# Reading a Charged Interface: Binder Mutants Against a Tyrosine Phosphatase

The target is a protein-tyrosine-phosphatase from Jeotgalibacillus.

Target sequence: MTKNYQPLLDQHIWIGGANDAVEANTNEQIDIIFDLRSENQETNTPANRVHLPITDDAAHQDESVKQAVEKVKEAVDEKKKVYFHCSGGKNRTGTLAAALLLEYKKASTVDDAVEKAKAIRPAISPKPEMIDVLRRLYPTNA

Starting binder sequence: MDELEKRFYDRLKKSIDYLEMLLKGEMDEDDIDEFGDNLVAMAKIYVKYKNDPKYKDVIELIRENLLISAREFLEKLGNAQGQLMEKILKIVEN

Here is the predicted structure of the unmutated complex.
Amino acid sequence: MTKNYQPLLDQHIWIGGANDAVEANTNEQIDIIFDLRSENQETNTPANRVHLPITDDAAHQDESVKQAVEKVKEAVDEKKKVYFHCSGGKNRTGTLAAALLLEYKKASTVDDAVEKAKAIRPAISPKPEMIDVLRRLYPTNA
Amino acid sequence: MDELEKRFYDRLKKSIDYLEMLLKGEMDEDDIDEFGDNLVAMAKIYVKYKNDPKYKDVIELIRENLLISAREFLEKLGNAQGQLMEKILKIVEN
């Protein structure tokens, strides 16, 4: 059986799409599910779901990614298992995955981080706007 | 133009691009969510600035795009964000 979600950091962070969150939660014993979507408020969400939106609003976009990185790191520091997702697990999920690889020094440049994230999850495809966010947040790694 | 008006035109351009993708059948799940997010953002801009003569031209373009985009979203994507699109239509049709 092929899983459609992937480990980003062994024993701590898993990533995927919205449709795979229940499977990941059950199989990996996820402590926190971070939902990166802005407006997708679902009824009957799991009790461990936390809304952590990554926005495209120019005034808040960089901070939304920075906050998402900080919240995931906080959970990992507390020894929690994390799953994060957007809808398809390609754009916003890929952006946060690349940012975390940079934060944990698993990649040396933004381009390297995106390539490594794609090697883990081939569906990852941050849009140019999100690449620009990463370059602004990690200017020494650009 | 000022920085705020530039942001309004950037939102409008993004919406026009998403609408084109929708009409061509080229949207994935992330594109759909992001299109919806941008439409909500433009609806908020419309509500806040619809009576400000400084931005009259771009606000009317935003209104026109919201009408078309929300209707096409409902027609082609069905239940995806349907309640939000209906709310947007009520806002701009008044």
């Amino acid at each position: 059986m092929t899983k459609n979600y992937q480990p980003l950091l062994d024993q701590h962070i898993w990533i995927g799409g919205a449709n795979d969150a229940v499977e990941a939660n059950t199989n990996e014993q996820i402590d926190i599910i971070f939902d990166l979507r802005s407006e997708n408020q679902e009824t009957n969400t799991p009790a461990n779901r936390v809304h952590l939106p990554i926005t495209d609003d120019a005034a808040h976009q960089d901070e939304s990614v920075k906050q998402a990185v900080e919240k995931v790191k906080e959970a990992v520091d507390e020894k929690k298992k994390v799953y994060f997702h957007c809808s398809g697990g390609k754009n916003r999920t890929g952006t946060l995955a690349a940012a975390l690889l940079l934060e944990y020094k698993k990649a040396s440049t933004v381009d390297d981080a995106v390539e490594k994230a794609k090697a883990i999850r081939p569906a990852i495809s941050p849009k140019p706007e999100m690449i620009d966010v990463l370059r602004r947040l990690y200017p020494t790694n650009a | 133009m000022d920085e705020l008006e530039k942001r309004f035109y950037d939102r409008l351009k993004k919406s026009i691009d998403y609408l084109e993708m929708l009409l061509k059948g080229e949207m994935d799940e992330d594109d759909i969510d992001e299109f919806g997010d941008n439409l909500v953002a433009m609806a908020k801009i419309y509500v806040k600035y619809k009576n400000d003569p400084k931005y009259k031209d771009v606000i009317e373009l935003i209104r026109e795009n919201l009408l078309i985009s929300a209707r096409e979203f409902l027609e082609k994507l069905g239940n995806a964000q349907g309640q939000l699109m209906e709310k947007i239509l009520k806002i701009v049709e008044n």

Every structure and every outcome below is computed, with a model's confidence in the interface standing in for binding; nothing here was measured.

## Mutant 1

What happens to binding in the R7→D, D31→G, N38→H mutant?

It likely goes down, by a wide margin, so the starting design remains the working design. On the binder's helix 2, D31 forms a salt bridge with the target's K127. R7 on helix 1 only grazes the target's D57 and A59, and N38 on helix 2 grazes D56. The mutant has no placement the model trusts, so its new contacts can't be read. Glycine has no side chain to pair with K127, which may be part of the loss.

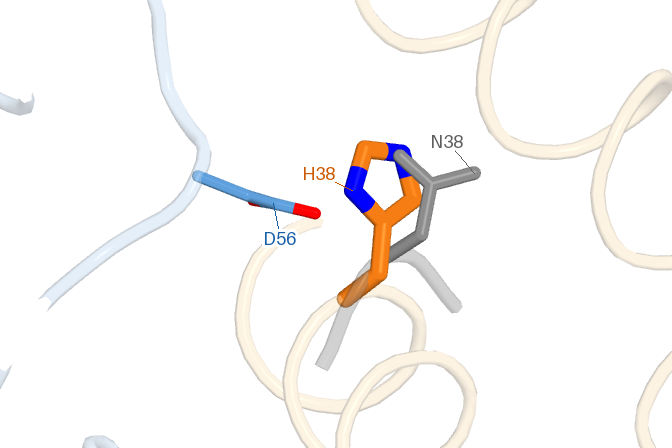
Close-up of N38→H beside the target's D56, with the old side chain gray, the new one orange and the target blue. Here and below, any dashes link polar atoms that lie close in one sampled model; only those that persist from model to model count as bonds in the text.

## Mutant 2

Does combining K14→R, E29→M and K44→E render the binder less effective at binding the target?

Yes, less effective, by prediction, and the working design is unchanged. K14, on helix 1, has salt bridges with the target's D56 and E129; R14 keeps only the one with D56. On helix 2, M29 still rests against S87 as E29 did, while K44's faint touch on E39 disappears. The missing E129 partner may matter, but the three mutations can't be told apart here.

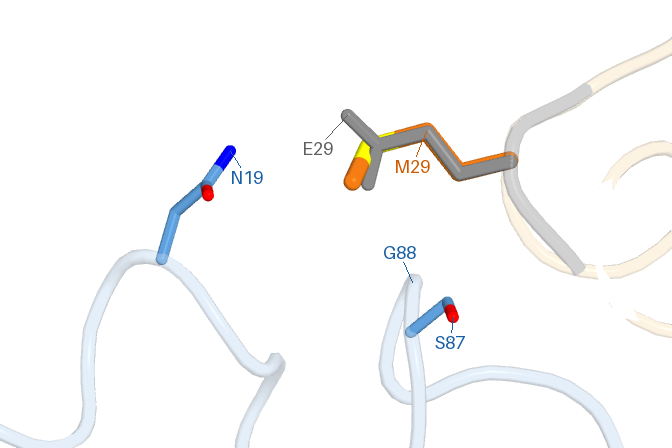
Close-up of E29→M with the target's N19, S87 and G88.

## Mutant 3

I'd welcome your opinion on whether D28→A, E29→D and D33→E together push the affinity of the binder up or down.

Down, and far down, in the prediction; the working design stays. D28, in the loop before helix 2, has a salt bridge with the target's K90. E29 and D33, both on helix 2, lie against S87, and D33 also hydrogen-bonds to it. No reliable pose emerges for the mutant. Alanine cannot carry D28's charge to K90, a plausible contributor, though the swaps between aspartate and glutamate may also count.

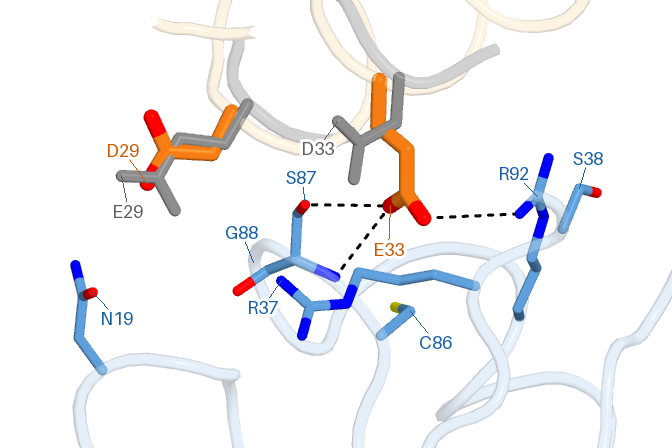
Close-up of D33→E and E29→D with target residues including N19, R37, S87 and R92.

## Mutant 4

What happens to binding in the E29→I mutant?

It likely goes down, so this mutation is not kept. I29, at the start of helix 2, still sits against the target's S87, as E29 did, and R7 even gains a salt bridge with D57. Contact alone is evidently not enough. Isoleucine is greasy and uncharged, perhaps a poor match for a polar serine.

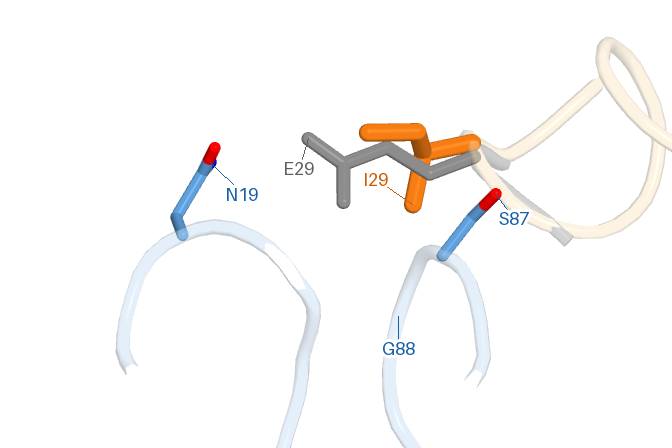
Close-up of E29→I with the target's N19, S87 and G88.

## Mutant 5

Does the trio E29→A, D31→E, E34→L render the binder less effective at binding the target?

Yes, less effective, the model expects, and the working design carries on unaltered. All three positions are on helix 2. A29 hardly reaches S87, while E31 keeps the salt bridge with the target's K127. L34 lies against D56 and R92 but gives up E34's hydrogen bond to N91 and its salt bridges with R92 and K127. The whole pose shifts: R7, R11 and Y18 pick up contacts around D56 to A59, yet D30 loses its hydrogen bonds to the backbone of G88, K90 and N91. Leucine's lack of charge may contribute.

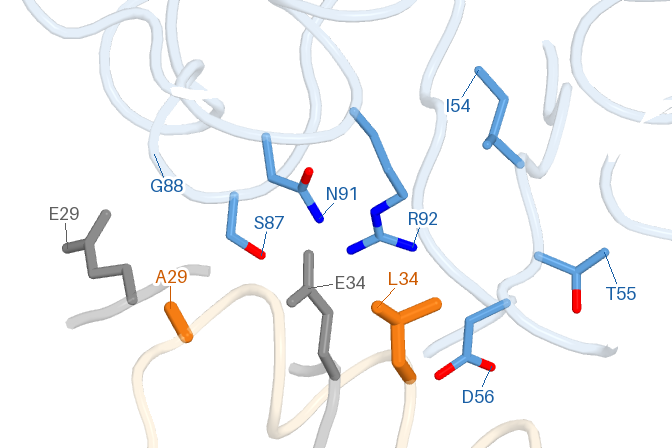
Close-up of E34→L and E29→A with target residues including D56, S87, N91 and R92.

## Mutant 6

I'd welcome your opinion on whether Y18→F, E34→K and K44→M push the affinity of the binder up or down.

Down, by a large predicted margin, and none of the three is carried forward. E34 on helix 2 bridges the target's R92 and K127 and hydrogen-bonds to N91. Y18 on helix 1 and K44 on helix 2 make only marginal contact, with K127 and E39. The mutant's pose can't be trusted. A lysine at 34 would set positive charge against positive charge, a likely part of the trouble.

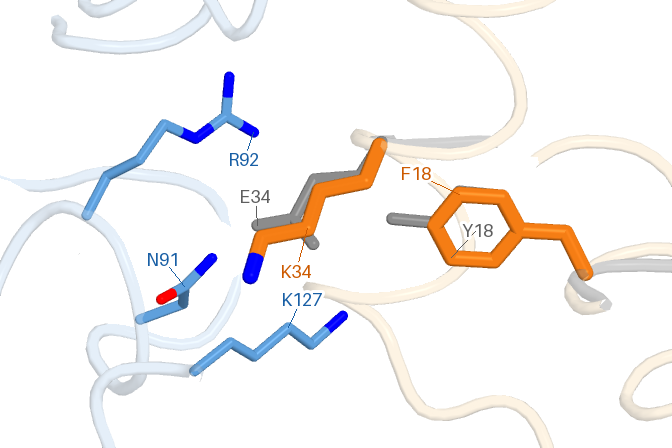
Close-up of E34→K and Y18→F, the mutant laid onto the earlier design's pose, with the target's N91, R92 and K127.

## Mutant 7

What happens to binding in the R7→L, E29→I, D30→N mutant?

It likely goes down, and steeply; the working design holds its place. D30 on helix 2 hydrogen-bonds to the backbone of the target's G88, K90 and N91 and sits against G88 and N91. R7 and E29 make the lighter contacts already described. The model cannot place this mutant with confidence. Asparagine is close to aspartate in size but has no charge, so charge at 30 may matter, though E29→I was already unfavorable alone.

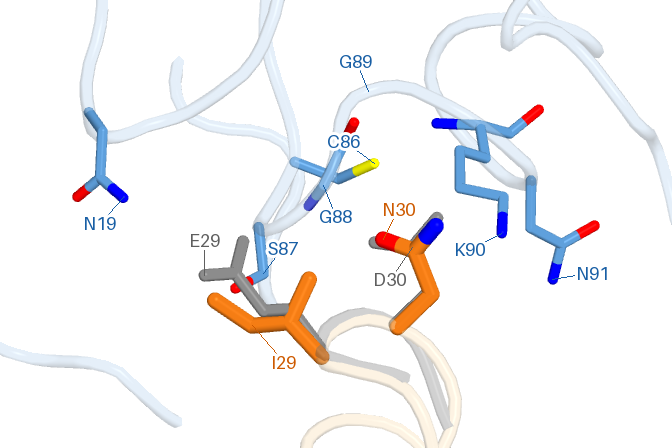
Close-up of D30→N and E29→I, the mutant laid onto the earlier design's pose, with target residues including S87, G88, K90 and N91.

## Mutant 8

Does R11→Y render the binder less effective at binding the target?

Yes, far less effective in the prediction, and R11 stays in the working design. This helix 1 arginine forms a salt bridge with the target's D56. Y11 instead hydrogen-bonds to D57 and lies against it. Nearby, K14 exchanges its salt bridge with D56 for a hydrogen bond to that residue's backbone, and D37 now touches S38. Tyrosine has no positive charge to offer this acidic patch, which probably explains much of the drop.

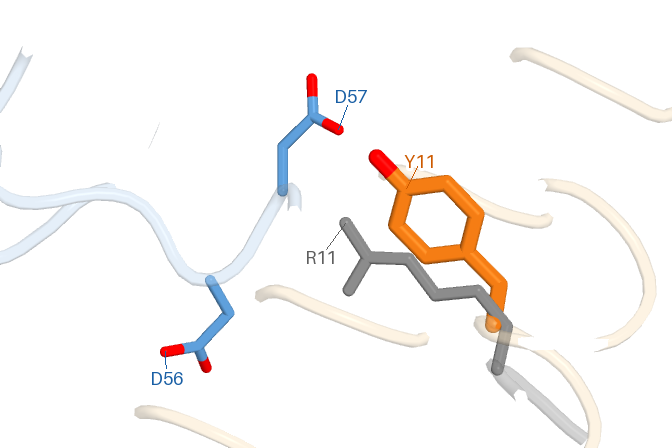
Close-up of R11→Y with the target's D56 and D57.

## Mutant 9

I'd welcome your opinion on whether D30→T, D33→Y and D37→H push the affinity of the binder up or down.

Down, and heavily so, by the model's estimate; the working design is kept. The three aspartates line helix 2. D30 holds the backbone of G88, K90 and N91, D33 hydrogen-bonds to S87, and D37 has a salt bridge with R92 despite sitting near the like-charged E39 of the target. No dependable pose results. Removing three acids from a face that meets basic residues may well be costly, but the shares can't be divided.

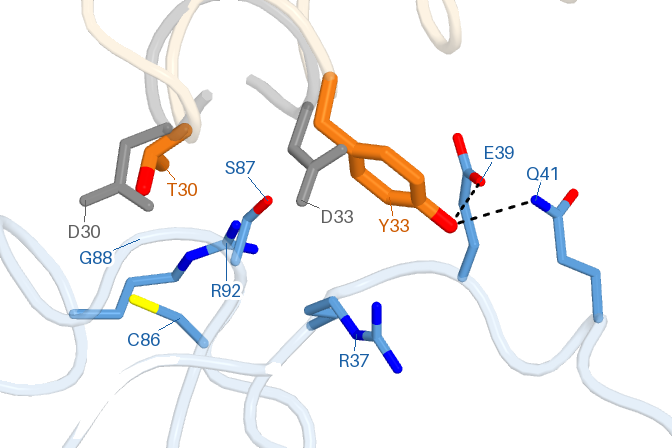
Close-up of D30→T and D33→Y with target residues including R37, S87, G88 and R92.

## Mutant 10

What happens to binding in the Y18→Q, D30→Q, D37→L mutant?

It likely goes down, again by a lot, and the working design is untouched. Y18 had little contact to lose, while D30 gives up its hold on the backbone of G88, K90 and N91, and D37 its salt bridge with the target's R92. The pose is too uncertain to show what replaces them. Neither glutamine nor leucine carries the negative charge lost at 30 and 37, a probable factor.

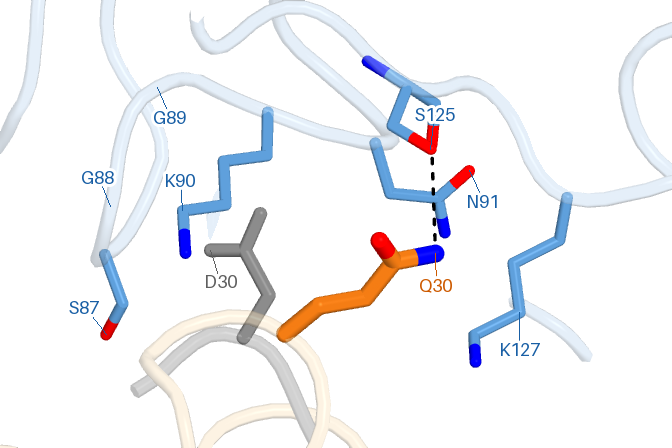
Close-up of D30→Q with target residues including S87, G88, K90 and N91.

## Mutant 11

Does the set E26→K, D37→E, L84→D render the binder less effective at binding the target?

No, more effective, according to the prediction, and this mutant becomes the working design. E37 keeps the helix 2 salt bridge with the target's R92, adds hydrogen bonds to S38 and its backbone, and lies against S38 and E39. K14 also gains a hydrogen bond to the backbone of D56. Positions 26 and 84, both in loops, touch nothing before or after. Glutamate's longer side chain, with the same charge, may explain the added reach, though the gain belongs to the set.

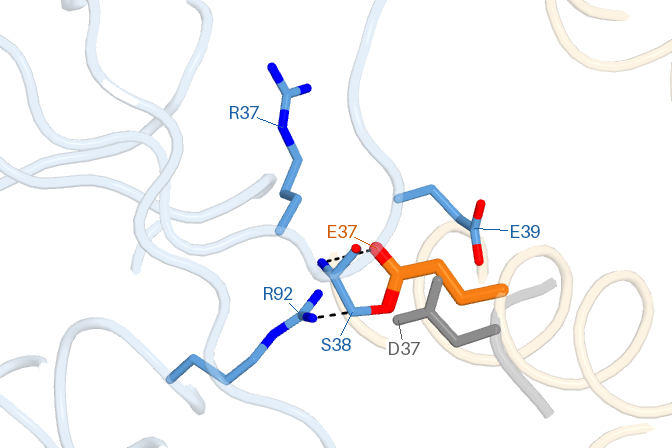
Close-up of D37→E with the target's R37, S38, E39 and R92.

## Mutant 12

I'd welcome your opinion on whether R11→I, D31→N and E34→P push the affinity of the binder up or down.

Down, very much so, in the model's view, so the working design stays as mutant 11 left it. At stake are R11's salt bridge with D56, D31's with K127, and E34's with R92 and K127, plus its hydrogen bond to the target's N91. The mutant yields no credible pose. All three replacements are uncharged, so none can restore those salt bridges.

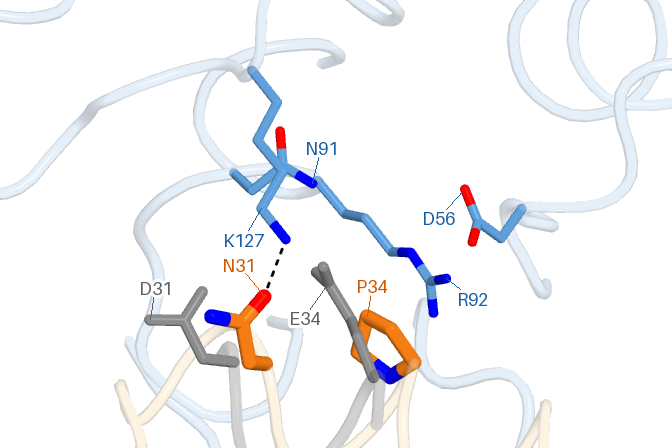
Close-up of E34→P and D31→N with the target's D56, N91, R92 and K127.

## Mutant 13

What happens to binding in the D30→E, D33→N, E37→K mutant?

It likely goes down, with a large drop, and nothing is carried forward. In the working design, D30 grips the backbone of G88, K90 and N91, D33 now has a salt bridge with R92 and touches R37 and S87, and E37 joins R92 and S38. The mutant's placement is unreliable. K37 would bring positive charge towards the target's R92, a likely penalty, but the longer E30 and the uncharged N33 are confounded with it.

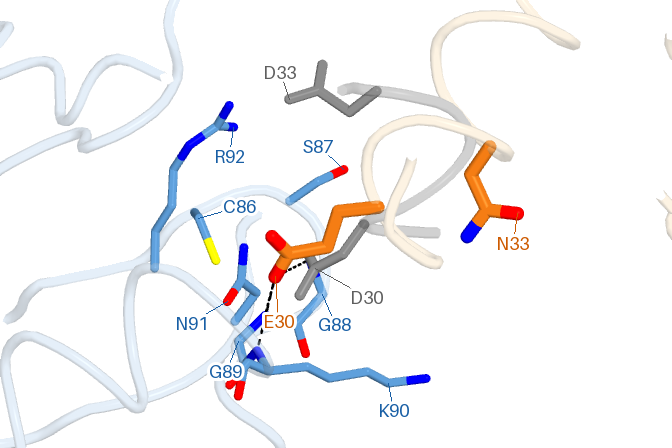
Close-up of D30→E and D33→N with target residues including S87, G88, N91 and R92.

## Mutant 14

Does combining D28→Y, D31→E and E37→V render the binder less effective at binding the target?

Yes, far less effective, the computation suggests, and the working design survives. D28 pairs with K90, D31 with K127, and E37 with R92 and S38. The model gives no firm pose for the replacements. E31 preserves its charge, whereas Y28 and V37 do not, so the loss of those two acids is the likelier cause.

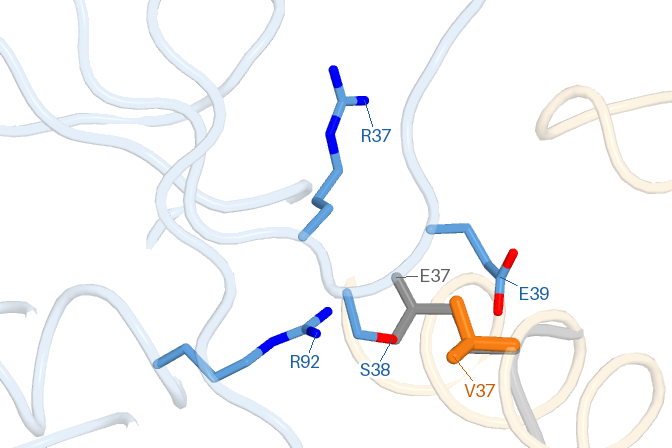
Close-up of E37→V, the mutant laid onto the earlier design's pose, with the target's R37, S38, E39 and R92.

## Mutant 15

I'd welcome your opinion on whether D31→G pushes the affinity of the binder up or down.

Down, and a long way down, by prediction; D31 is retained. This time the mutation stands alone. The salt bridge with the target's K127 vanishes, and G31 touches nothing. Around it, D28, D30 and E34 lose their packing against K90, N91 and R92. With no side chain, glycine leaves K127 without its partner at this position, which fits the loss.

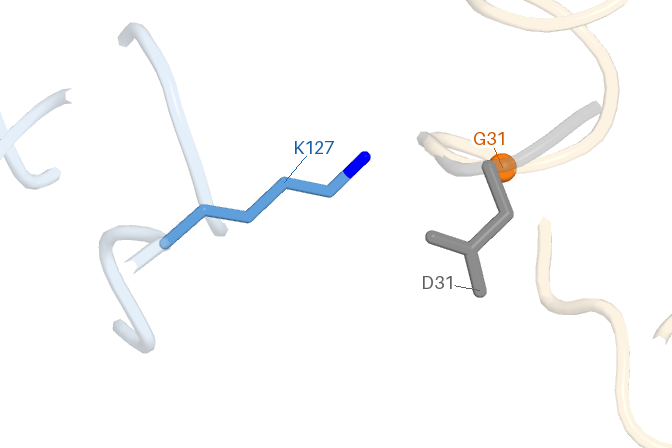
Close-up of D31→G with the target's K127.

## Mutant 16

What happens to binding in the Y18→E mutant?

It likely stays put, and the working design keeps its tyrosine. Y18, on helix 1, hydrogen-bonds to the target's K127, whereas E18 has no steady contact, and K14 loses its hydrogen bond to the backbone of D56. Glutamate's charge could suit a lysine, but no salt bridge appears. The contacts alone don't explain why so little changes.

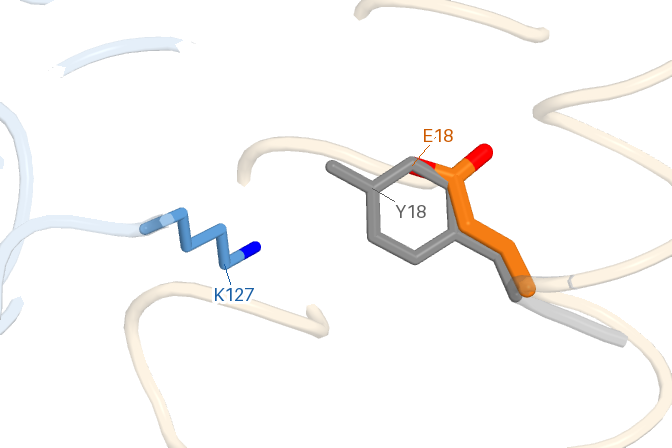
Close-up of Y18→E with the target's K127.

## Mutant 17

Does Q83→F render the binder less effective at binding the target?

No, more effective, as modelled, and F83 enters the working design. Q83 is in a loop and touches nothing; F83 lies against the target's Q41. D28 stops packing on K90, though its salt bridge there remains. Phenylalanine's broad aromatic ring may simply offer more surface for contact.

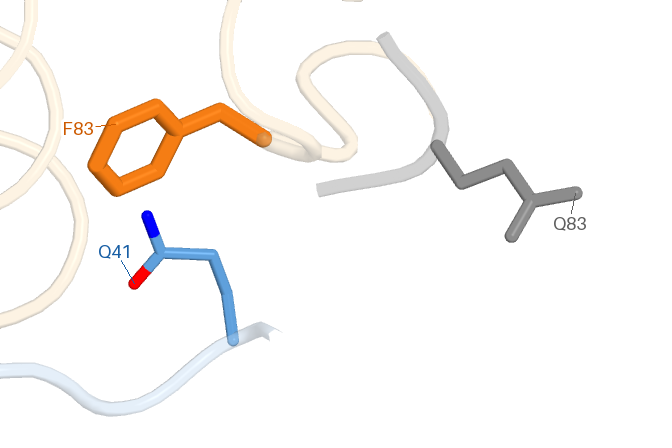
Close-up of Q83→F, the old binder laid onto the new pose, with the target's Q41.

## Mutant 18

I'd welcome your opinion on whether K14→E pushes the affinity of the binder up or down.

Down, by a large computed margin, so K14 remains. From helix 1 it forms salt bridges with the target's D56 and E129, hydrogen-bonds to D56's backbone and lies against D56. The mutant has no trustworthy pose. Glutamate would face two acids with a third, and that repulsion is the probable reason.

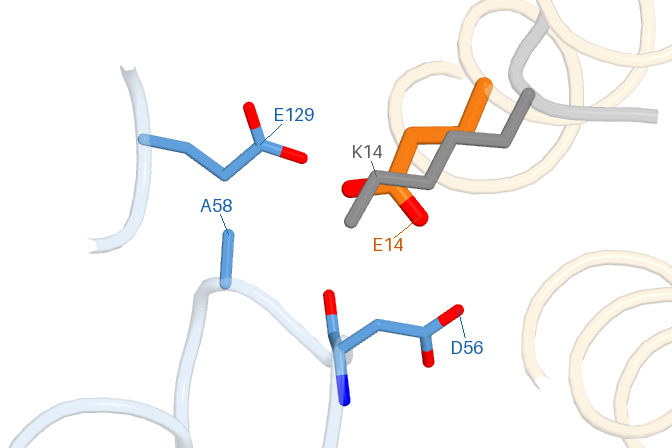
Close-up of K14→E with the target's D56, A58 and E129.

## Mutant 19

What happens to binding in the K14→R, D33→S, K44→G mutant?

It likely goes up, and this mutant becomes the working design. R14 keeps every kind of contact K14 had with D56 and E129. On helix 2, S33 replaces D33's salt bridge with R92 by a hydrogen bond and no longer touches R37 or S87, while G44 drops K44's salt bridge with the target's E39. On paper contacts are lost, so they don't explain the gain, and no single mutation can claim it.

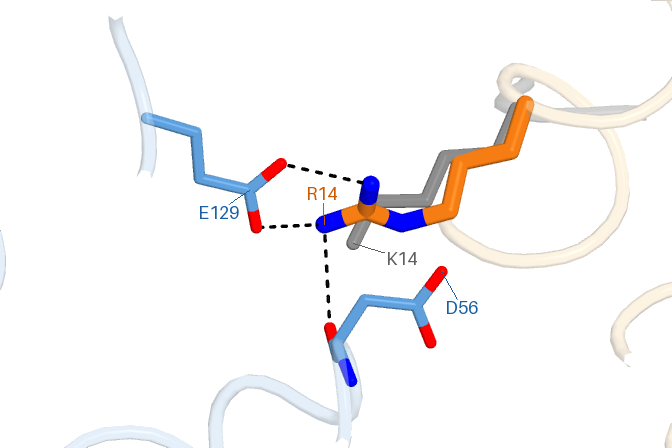
Close-up of K14→R with the target's D56 and E129.

## The design that results

Mutant 19 is the overall best, predicted to bind far better than the starting design, with a confidently modelled interface.

Final binder sequence: MDELEKRFYDRLKRSIDYLEMLLKGKMDEDDISEFGENLVAMAGIYVKYKNDPKYKDVIELIRENLLISAREFLEKLGNAQGFDMEKILKIVEN

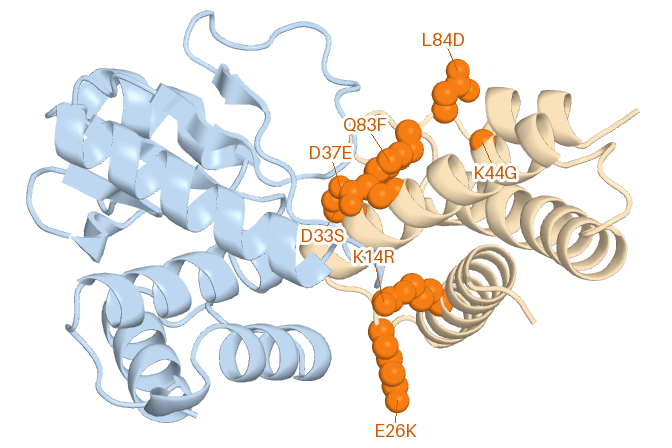
The whole final complex, target pale blue and binder pale orange, with side chains that differ from the start as orange spheres.

## What this target wants from a binder

The predictions favor matching charge to charge. On helix 1, positions 11 and 14 face the target's acidic D56, with E129 also in reach of 14, and favor positive side chains. Tyrosine at 11 and glutamate at 14 each bring a large predicted loss alone. Arginine at 14 appears in one losing set and one winning set, so its own value is open.

On helix 2, the target's K90, N91, R92 and K127 call for acids. D31 has the clearest case, since glycine alone is predicted to be very costly there; glutamate keeps the salt bridge in one mutant but appears only in losing sets. D30 is best left alone: asparagine, threonine, glutamine and glutamate all come with large predicted losses, though always in company. E34 and D28 look similar, with the same caveat. At 37, glutamate belongs to a winning set, while lysine, valine, histidine and leucine appear only in losing ones. At 29, glutamate is favored over isoleucine, even though isoleucine keeps the contact with S87.

Some positions look more forgiving. Serine at 33 and glycine at 44 are both compatible with a predicted improvement, and 18 accepts glutamate. Phenylalanine at 83, which reaches Q41, is predicted to help. Above all, the predictions favor avoiding greasy or charge-reversed side chains where a salt bridge already stands, and they show that extra contacts don't guarantee a better predicted outcome.